# Designing a minibinder for a tetratricopeptide repeat protein

The target is a tetratricopeptide repeat protein from Rhodoferax sp.

Target sequence: MVLSHPLFVWEDAEKLVKGRDDAAGAYRIYYNRGTERASLGMLDAAVGDYQRAIVLNPDFAESFGNLGAAYAQLGVWDKAIAALRQAIKITDKSGRTFASAHGNLGTVYFRQGQWDSSVAAFTTALEISRTEGKEPTPRDIHGRAQAYEKSGDMQRAQADYRVSCRLANRGCDKVVH

Starting binder: MSKKLTLEELIKVIKELIEEVKKDPSVVLSPEFQEKMEDVNKQFSKVSSSDELFEKFYELAKLIKEAEEKLQ

All structures and binding outcomes here are computed predictions, not measurements.

## Helix 4 and the loop before it

If only mutations that improve binding are worth keeping, does S48P qualify?

It doesn't; predicted binding goes down. The binder's Ser48 sits in the loop between helices 3 and 4 and only grazes the target's Lys79. With proline there, the candidate has no reliable bound arrangement. Proline restricts the backbone, so it may distort a loop whose neighboring residues hold Lys79.

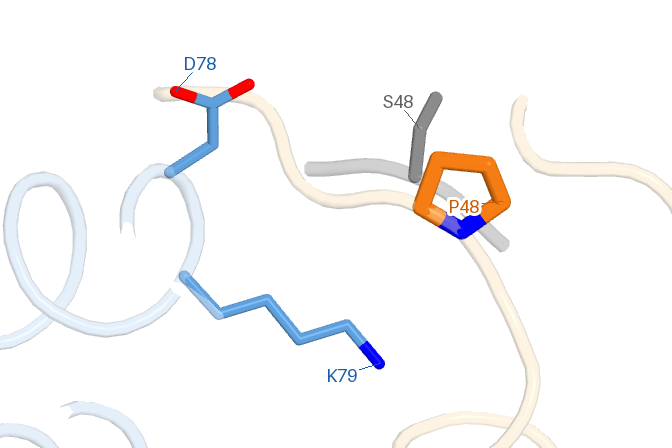
S48P beside the target's Asp78 and Lys79, with the old side chain in gray, the new one in orange and target residues in blue. Throughout, dashed lines are the polar contacts of just the one model drawn; the text follows the consensus of the predictions, so the two can differ.

What do S49K, F54V, Y58M and A61F together do to target engagement?

Engagement is predicted to weaken, so the starting design stays. In that design, Phe54 rests against the target's Phe64, Leu67, Ala82 and Ala83, while Tyr58 meets the target's Pro58, Phe64, Gln86 and Ile90 and hydrogen-bonds to Asp59. The binder's Ser49 and Ala61 touch Lys79 and Pro58, respectively. The candidate cannot be placed with confidence. Lost aromatic packing, repulsion between lysines and crowding at position 61 are all possible causes.

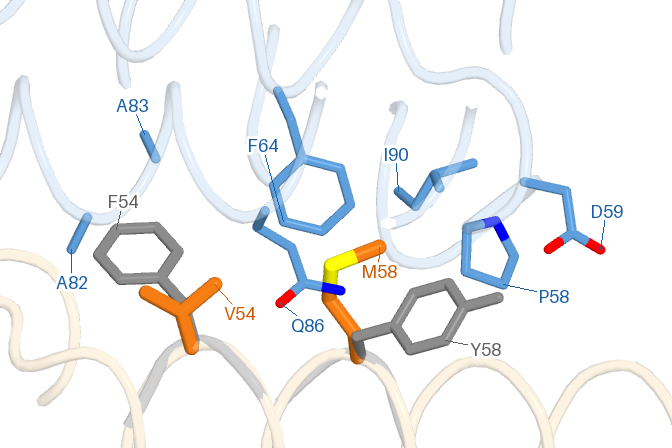
Y58M and F54V laid onto the earlier design's pose, near the target's Pro58, Asp59, Phe64 and Ala83.

Is L63E likely to hurt the interaction?

No, it is predicted to help, and this candidate becomes the best design so far. Neither leucine nor glutamate at this helix 4 position keeps any contact with the target. Elsewhere, the binder's Asn41 gains a backbone hydrogen bond to Gln51, Ala61 reaches Val55, Phe54 trades Leu67 for Lys79, and Lys65 loses its hydrogen bond to Asn57. These shifts do not clearly explain the gain.

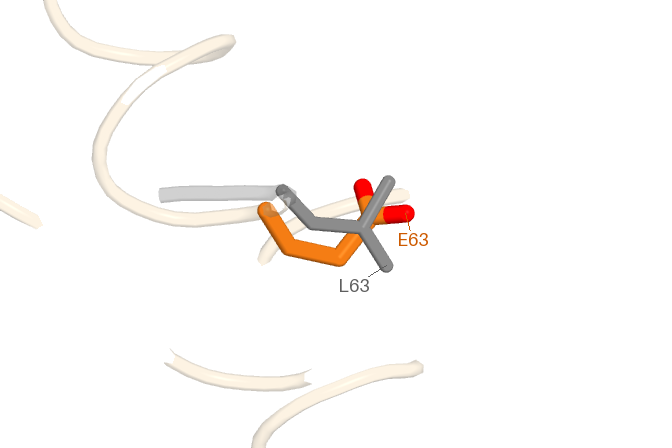
L63E, with no target residue close enough to be drawn.

Does adding V47F damage binding?

It does; predicted binding suffers badly. The binder's loop residue Val47 hydrogen-bonds through its backbone to the target's Lys79, and the candidate yields no dependable complex. Phenylalanine has the same backbone groups, so the likelier problem is a ring too bulky for the loop's shape.

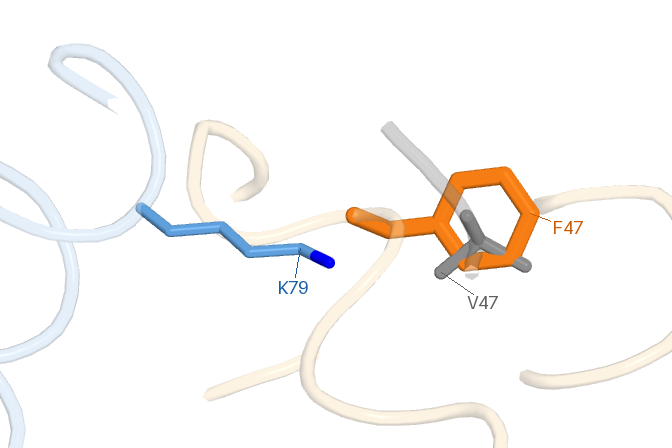
V47F laid onto the earlier design's pose, beside the target's Lys79.

Does F54M undermine what the best design so far does well?

No, it roughly keeps pace in predicted binding, though it is not adopted. Like the binder's Phe54, methionine lies against the target's Phe64, Ala82 and Ala83. It gives up Lys79, and the hydrogen bond from the binder's Asn41 to Gln51 also disappears. A flexible nonpolar chain apparently covers this patch about as well as a ring.

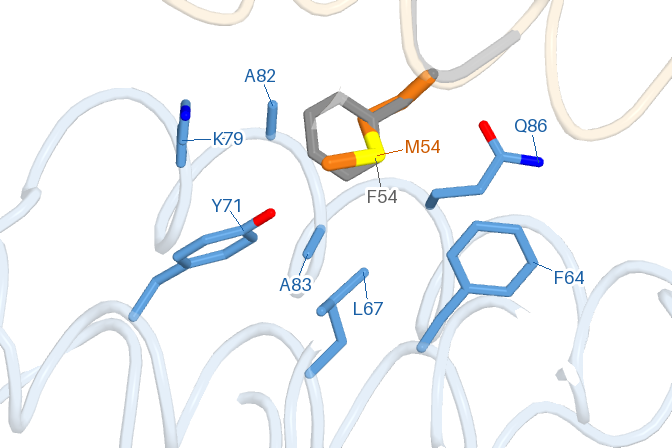
F54M among target residues including Phe64, Lys79, Ala82 and Ala83.

## The face formed by helices 3 and 4

True or false: would F44P outperform the best design so far?

False; it is predicted to fall far short. Near the end of helix 3, the binder's Phe44 leans on the target's Gln51 and makes a backbone hydrogen bond to Lys79. The candidate finds no convincing position on the target. Proline removes the ring and may also break the helix.

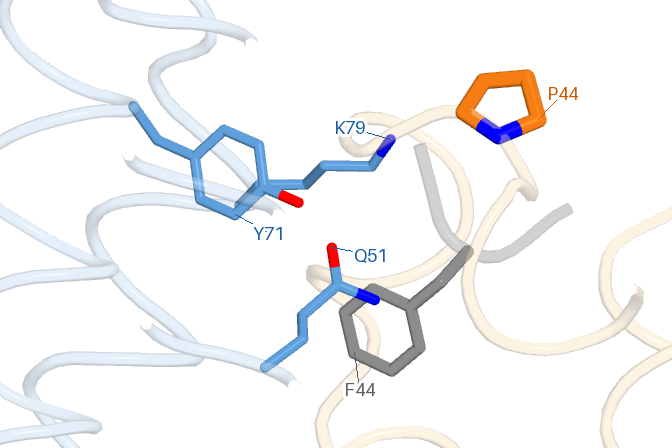
F44P laid onto the earlier design's pose, with the target's Gln51, Tyr71 and Lys79.

Does F44N earn a place on a budget reserved for improvements?

It doesn't; predicted binding drops sharply, again without a trustworthy pose. Asparagine could in principle keep the backbone bond to the target's Lys79. Together with the proline result, this suggests that the large nonpolar side chain matters, whether against the target's Gln51 or within the binder's own fold.

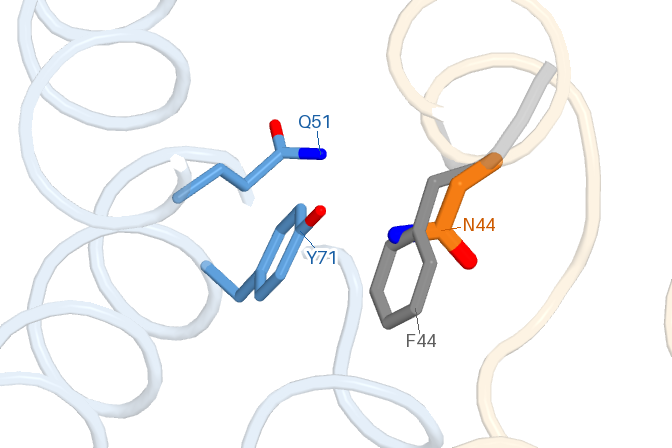
F44N laid onto the earlier design's pose, with the target's Gln51 and Tyr71.

How does engagement respond to F44L, S45D, A61N and I64V?

It is expected to be much weaker. Beforehand, the binder's Phe44 and Ser45 make backbone hydrogen bonds to the target's Lys79, Ala61 nestles against Ile54, Val55 and Pro58, and Ile64 brushes Val55. Afterward, no pose is reliable. A larger, polar asparagine may suit alanine's nonpolar niche poorly, but the ring at 44 is also gone, so the blame cannot be assigned.

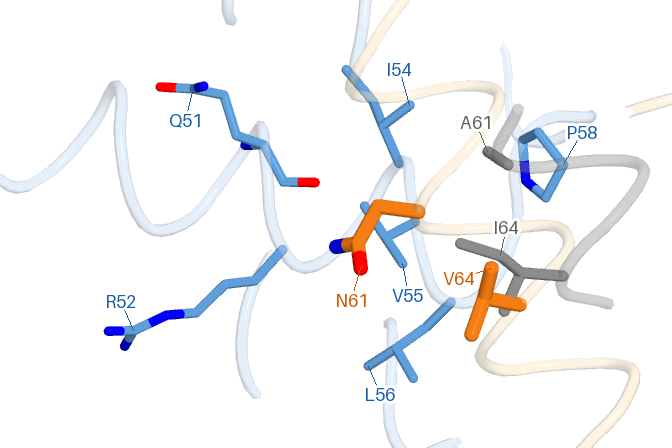
A61N and I64V laid onto the earlier design's pose, near the target's Ile54, Val55 and Pro58.

Are E38Y, D51V, F54Y and A61S together likely to hurt the interaction?

Yes, they are predicted to hurt it severely, leaving the binder's placement uncertain. The binder's Glu38 only skims the target's Arg52, but Asp51 forms a salt bridge with Arg85 that valine cannot make. The mutations at 54 and 61 add hydroxyl groups where the binder meets largely nonpolar surfaces, around the target's Phe64 and Val55. Any of these changes could contribute.

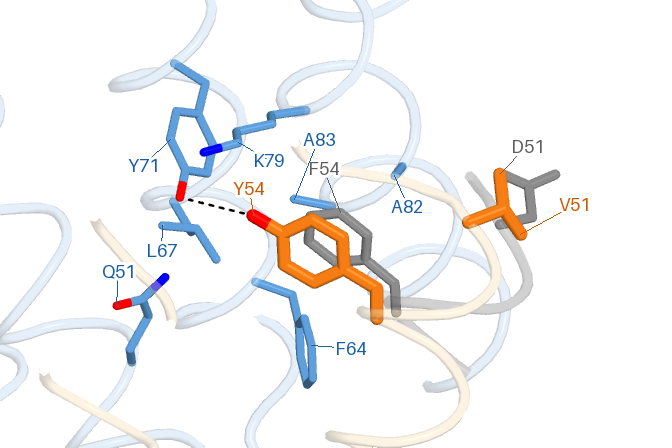
F54Y and D51V, with target residues including Phe64, Lys79, Ala82 and Ala83.

Does D51H alone damage binding?

It does; modelled binding suffers greatly, and no credible complex emerges. Histidine lacks the negative charge with which the binder's Asp51 pairs with the target's Arg85. Losing that bridge is a plausible cause, although aspartate may also stabilize the start of helix 4.

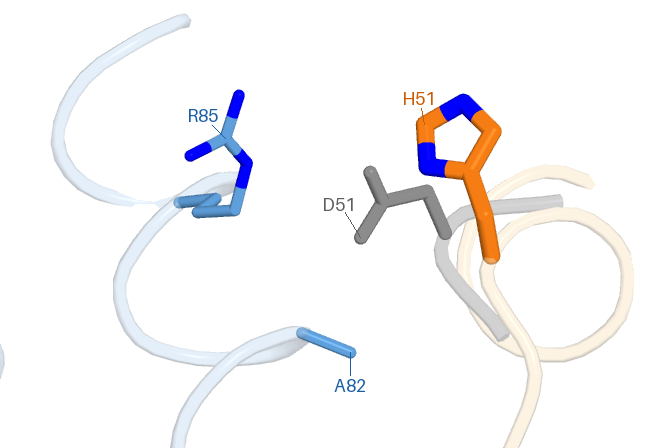
D51H beside the target's Ala82 and Arg85.

## Around the target's Phe64

Do V21I, N41H, F54M and F57Y undermine the best design so far?

No, they build on it with a large predicted gain, and all four are carried forward. The binder's Phe57 touches the target's Ile54 and Val55, whereas Tyr57 meets Ile54 and Phe64 and hydrogen-bonds to the backbone of Gln51. The binder's His41 packs against Gln51 in place of asparagine's backbone bond, and Met54 exchanges Lys79 for Gln86. Position 21, in helix 1, has no lasting target contact either way. Elsewhere, the binder's Ile64 settles against Val55 and Ser49 leaves Asp78.

The tyrosine is an appealing explanation, since it adds a hydrogen bond while keeping a ring. However, only F54M has been tried alone, and it makes little difference there, so no single mutation can take the credit.

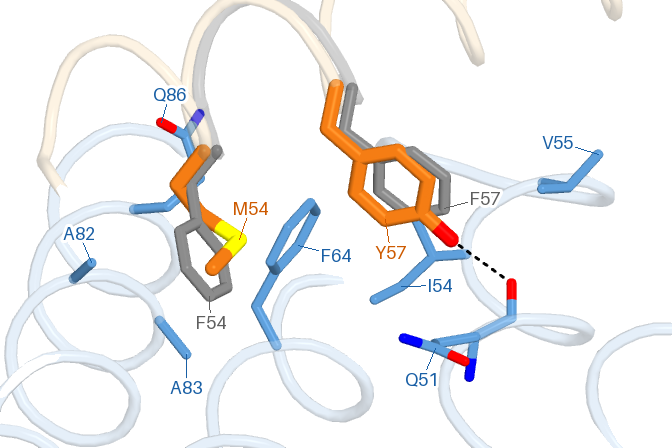
F54M and F57Y, with target residues including Gln51, Ile54, Phe64 and Gln86.

True or false: would a candidate with F44Y, K46L, M54V and Y58L outperform this new design?

False; its predicted binding is far poorer, and its pose is unresolved. Valine has less reach than the binder's Met54 toward the target's Phe64, Ala82, Ala83 and Gln86. Leucine cannot reproduce Tyr58's broad ring or its hydrogen bond to the target's Asp59. Those losses may be responsible, but the binder's Phe44, bonded to Lys79, and Lys46, just within reach of it, change too.

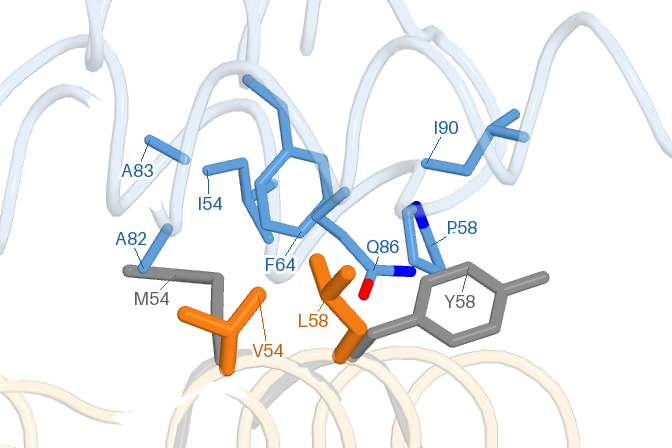
Y58L and M54V laid onto the earlier design's pose, near the target's Pro58, Phe64, Gln86 and Ile90.

## The flanks of the interface

Does E68N qualify as an improvement worth paying for?

It qualifies; predicted binding goes up, and the mutation is kept. Late in helix 4, the binder's Glu68 has no stable partner on the target. Asn68 lies against Leu7 and Phe8 in the target's N-terminal loop and hydrogen-bonds to the backbone of Phe8. The binder's Val28 and Phe33 also gain Phe8, and Leu29 gains Leu7, while Ile64 loses Val55. A shorter, neutral amide probably sits more comfortably than a charge beside this nonpolar loop.

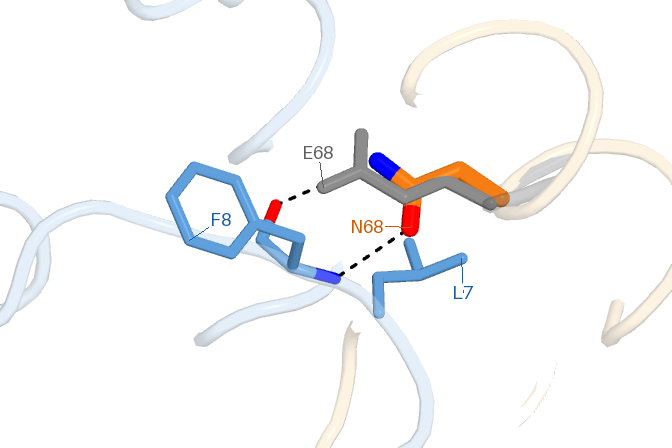
E68N with the old binder laid onto the new pose, beside the target's Leu7 and Phe8.

What consequence does S48H have for engagement?

Weaker engagement is predicted, so serine stays. The binder's Ser48 now scarcely reaches the target's Asp78, whereas histidine both packs against it and hydrogen-bonds to it. Yet the binder's Val28, Leu29 and Phe33 lose their contacts with Leu7 and Phe8. The local gain may shift the binder enough to cost it more elsewhere.

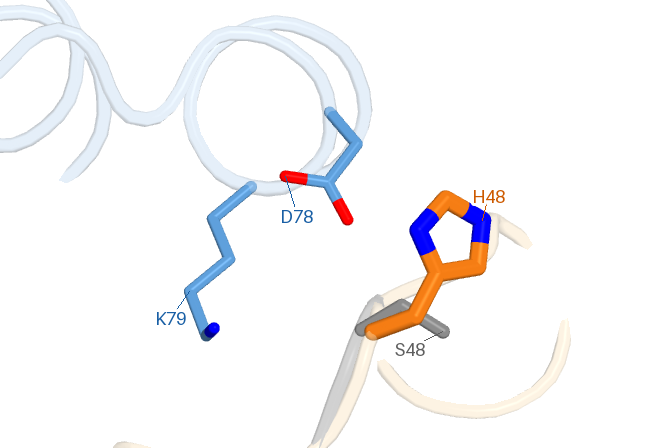
S48H beside the target's Asp78 and Lys79.

Would L29N, H41N, S45A and M54F be likely to hurt the interaction?

Yes, they are predicted to weaken it, and none is kept. The binder's Leu29, in helix 2, covers the target's Pro6 and Leu7, while asparagine holds neither. Asn41 keeps the target's Gln51 but loses Trp10. The binder's Val28 and Phe33 also release Phe8, and Gln34 stops packing against Glu11. In return, the binder's Ala45 gains a backbone hydrogen bond to Lys79, Ser49 touches Asp78, and Phe54 swaps Gln86 for Lys79. A looser hold on the target's N-terminal loop seems the likeliest cause, though the mutations cannot be separated.

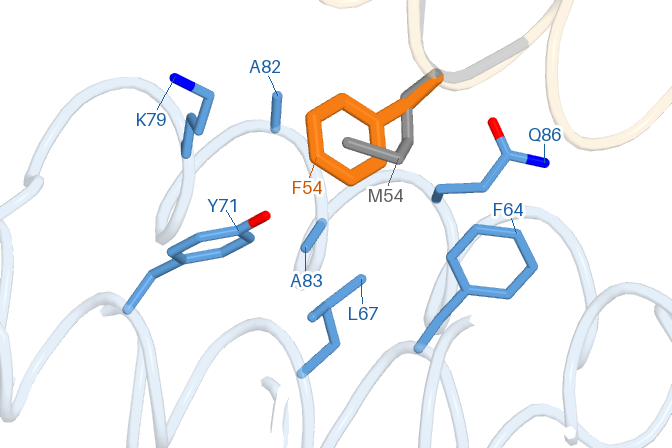
M54F among target residues including Phe64, Lys79, Ala83 and Gln86.

## The whole interface

The best design overall carries V21I, N41H, F54M, F57Y, L63E and E68N, and is predicted to bind far better than the start, with a confidently modelled interface.

Final binder: MSKKLTLEELIKVIKELIEEIKKDPSVVLSPEFQEKMEDVHKQFSKVSSSDELMEKYYELAKEIKEANEKLQ

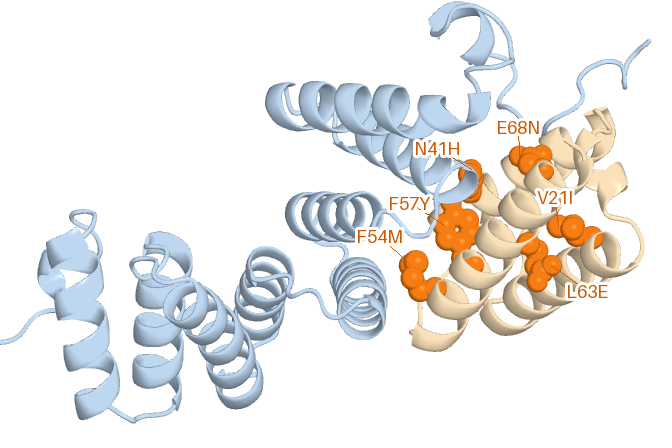
The final complex, with the target in pale blue, the binder in pale orange and side chains that differ from the start as orange spheres.

The predictions favor a binder whose helix 4 carries the center of the interface. It offers methionine or phenylalanine at 54 for the target's Phe64, Ala82 and Ala83, tyrosines at 57 and 58 that combine packing with hydrogen bonds, and a small alanine at 61, although the evidence for 57, 58 and 61 comes from combined mutations. Around them, the binder's Asp51, Glu55, Lys62 and Glu38 pair with the target's Arg85, Lys89, Asp59 and Arg52, respectively.

On one flank, the predictions favor keeping the binder's Phe44, Val47 and Ser48 beside the target's Asp78 and Lys79. On the other, they favor a neutral Asn68 and nonpolar residues at 28, 29 and 33 against the target's Leu7 and Phe8. They disfavor proline or asparagine at 44, proline at 48, extra bulk at 47 or 48, loss of the acid at 51, and new contacts that come at the expense of the target's N-terminal loop.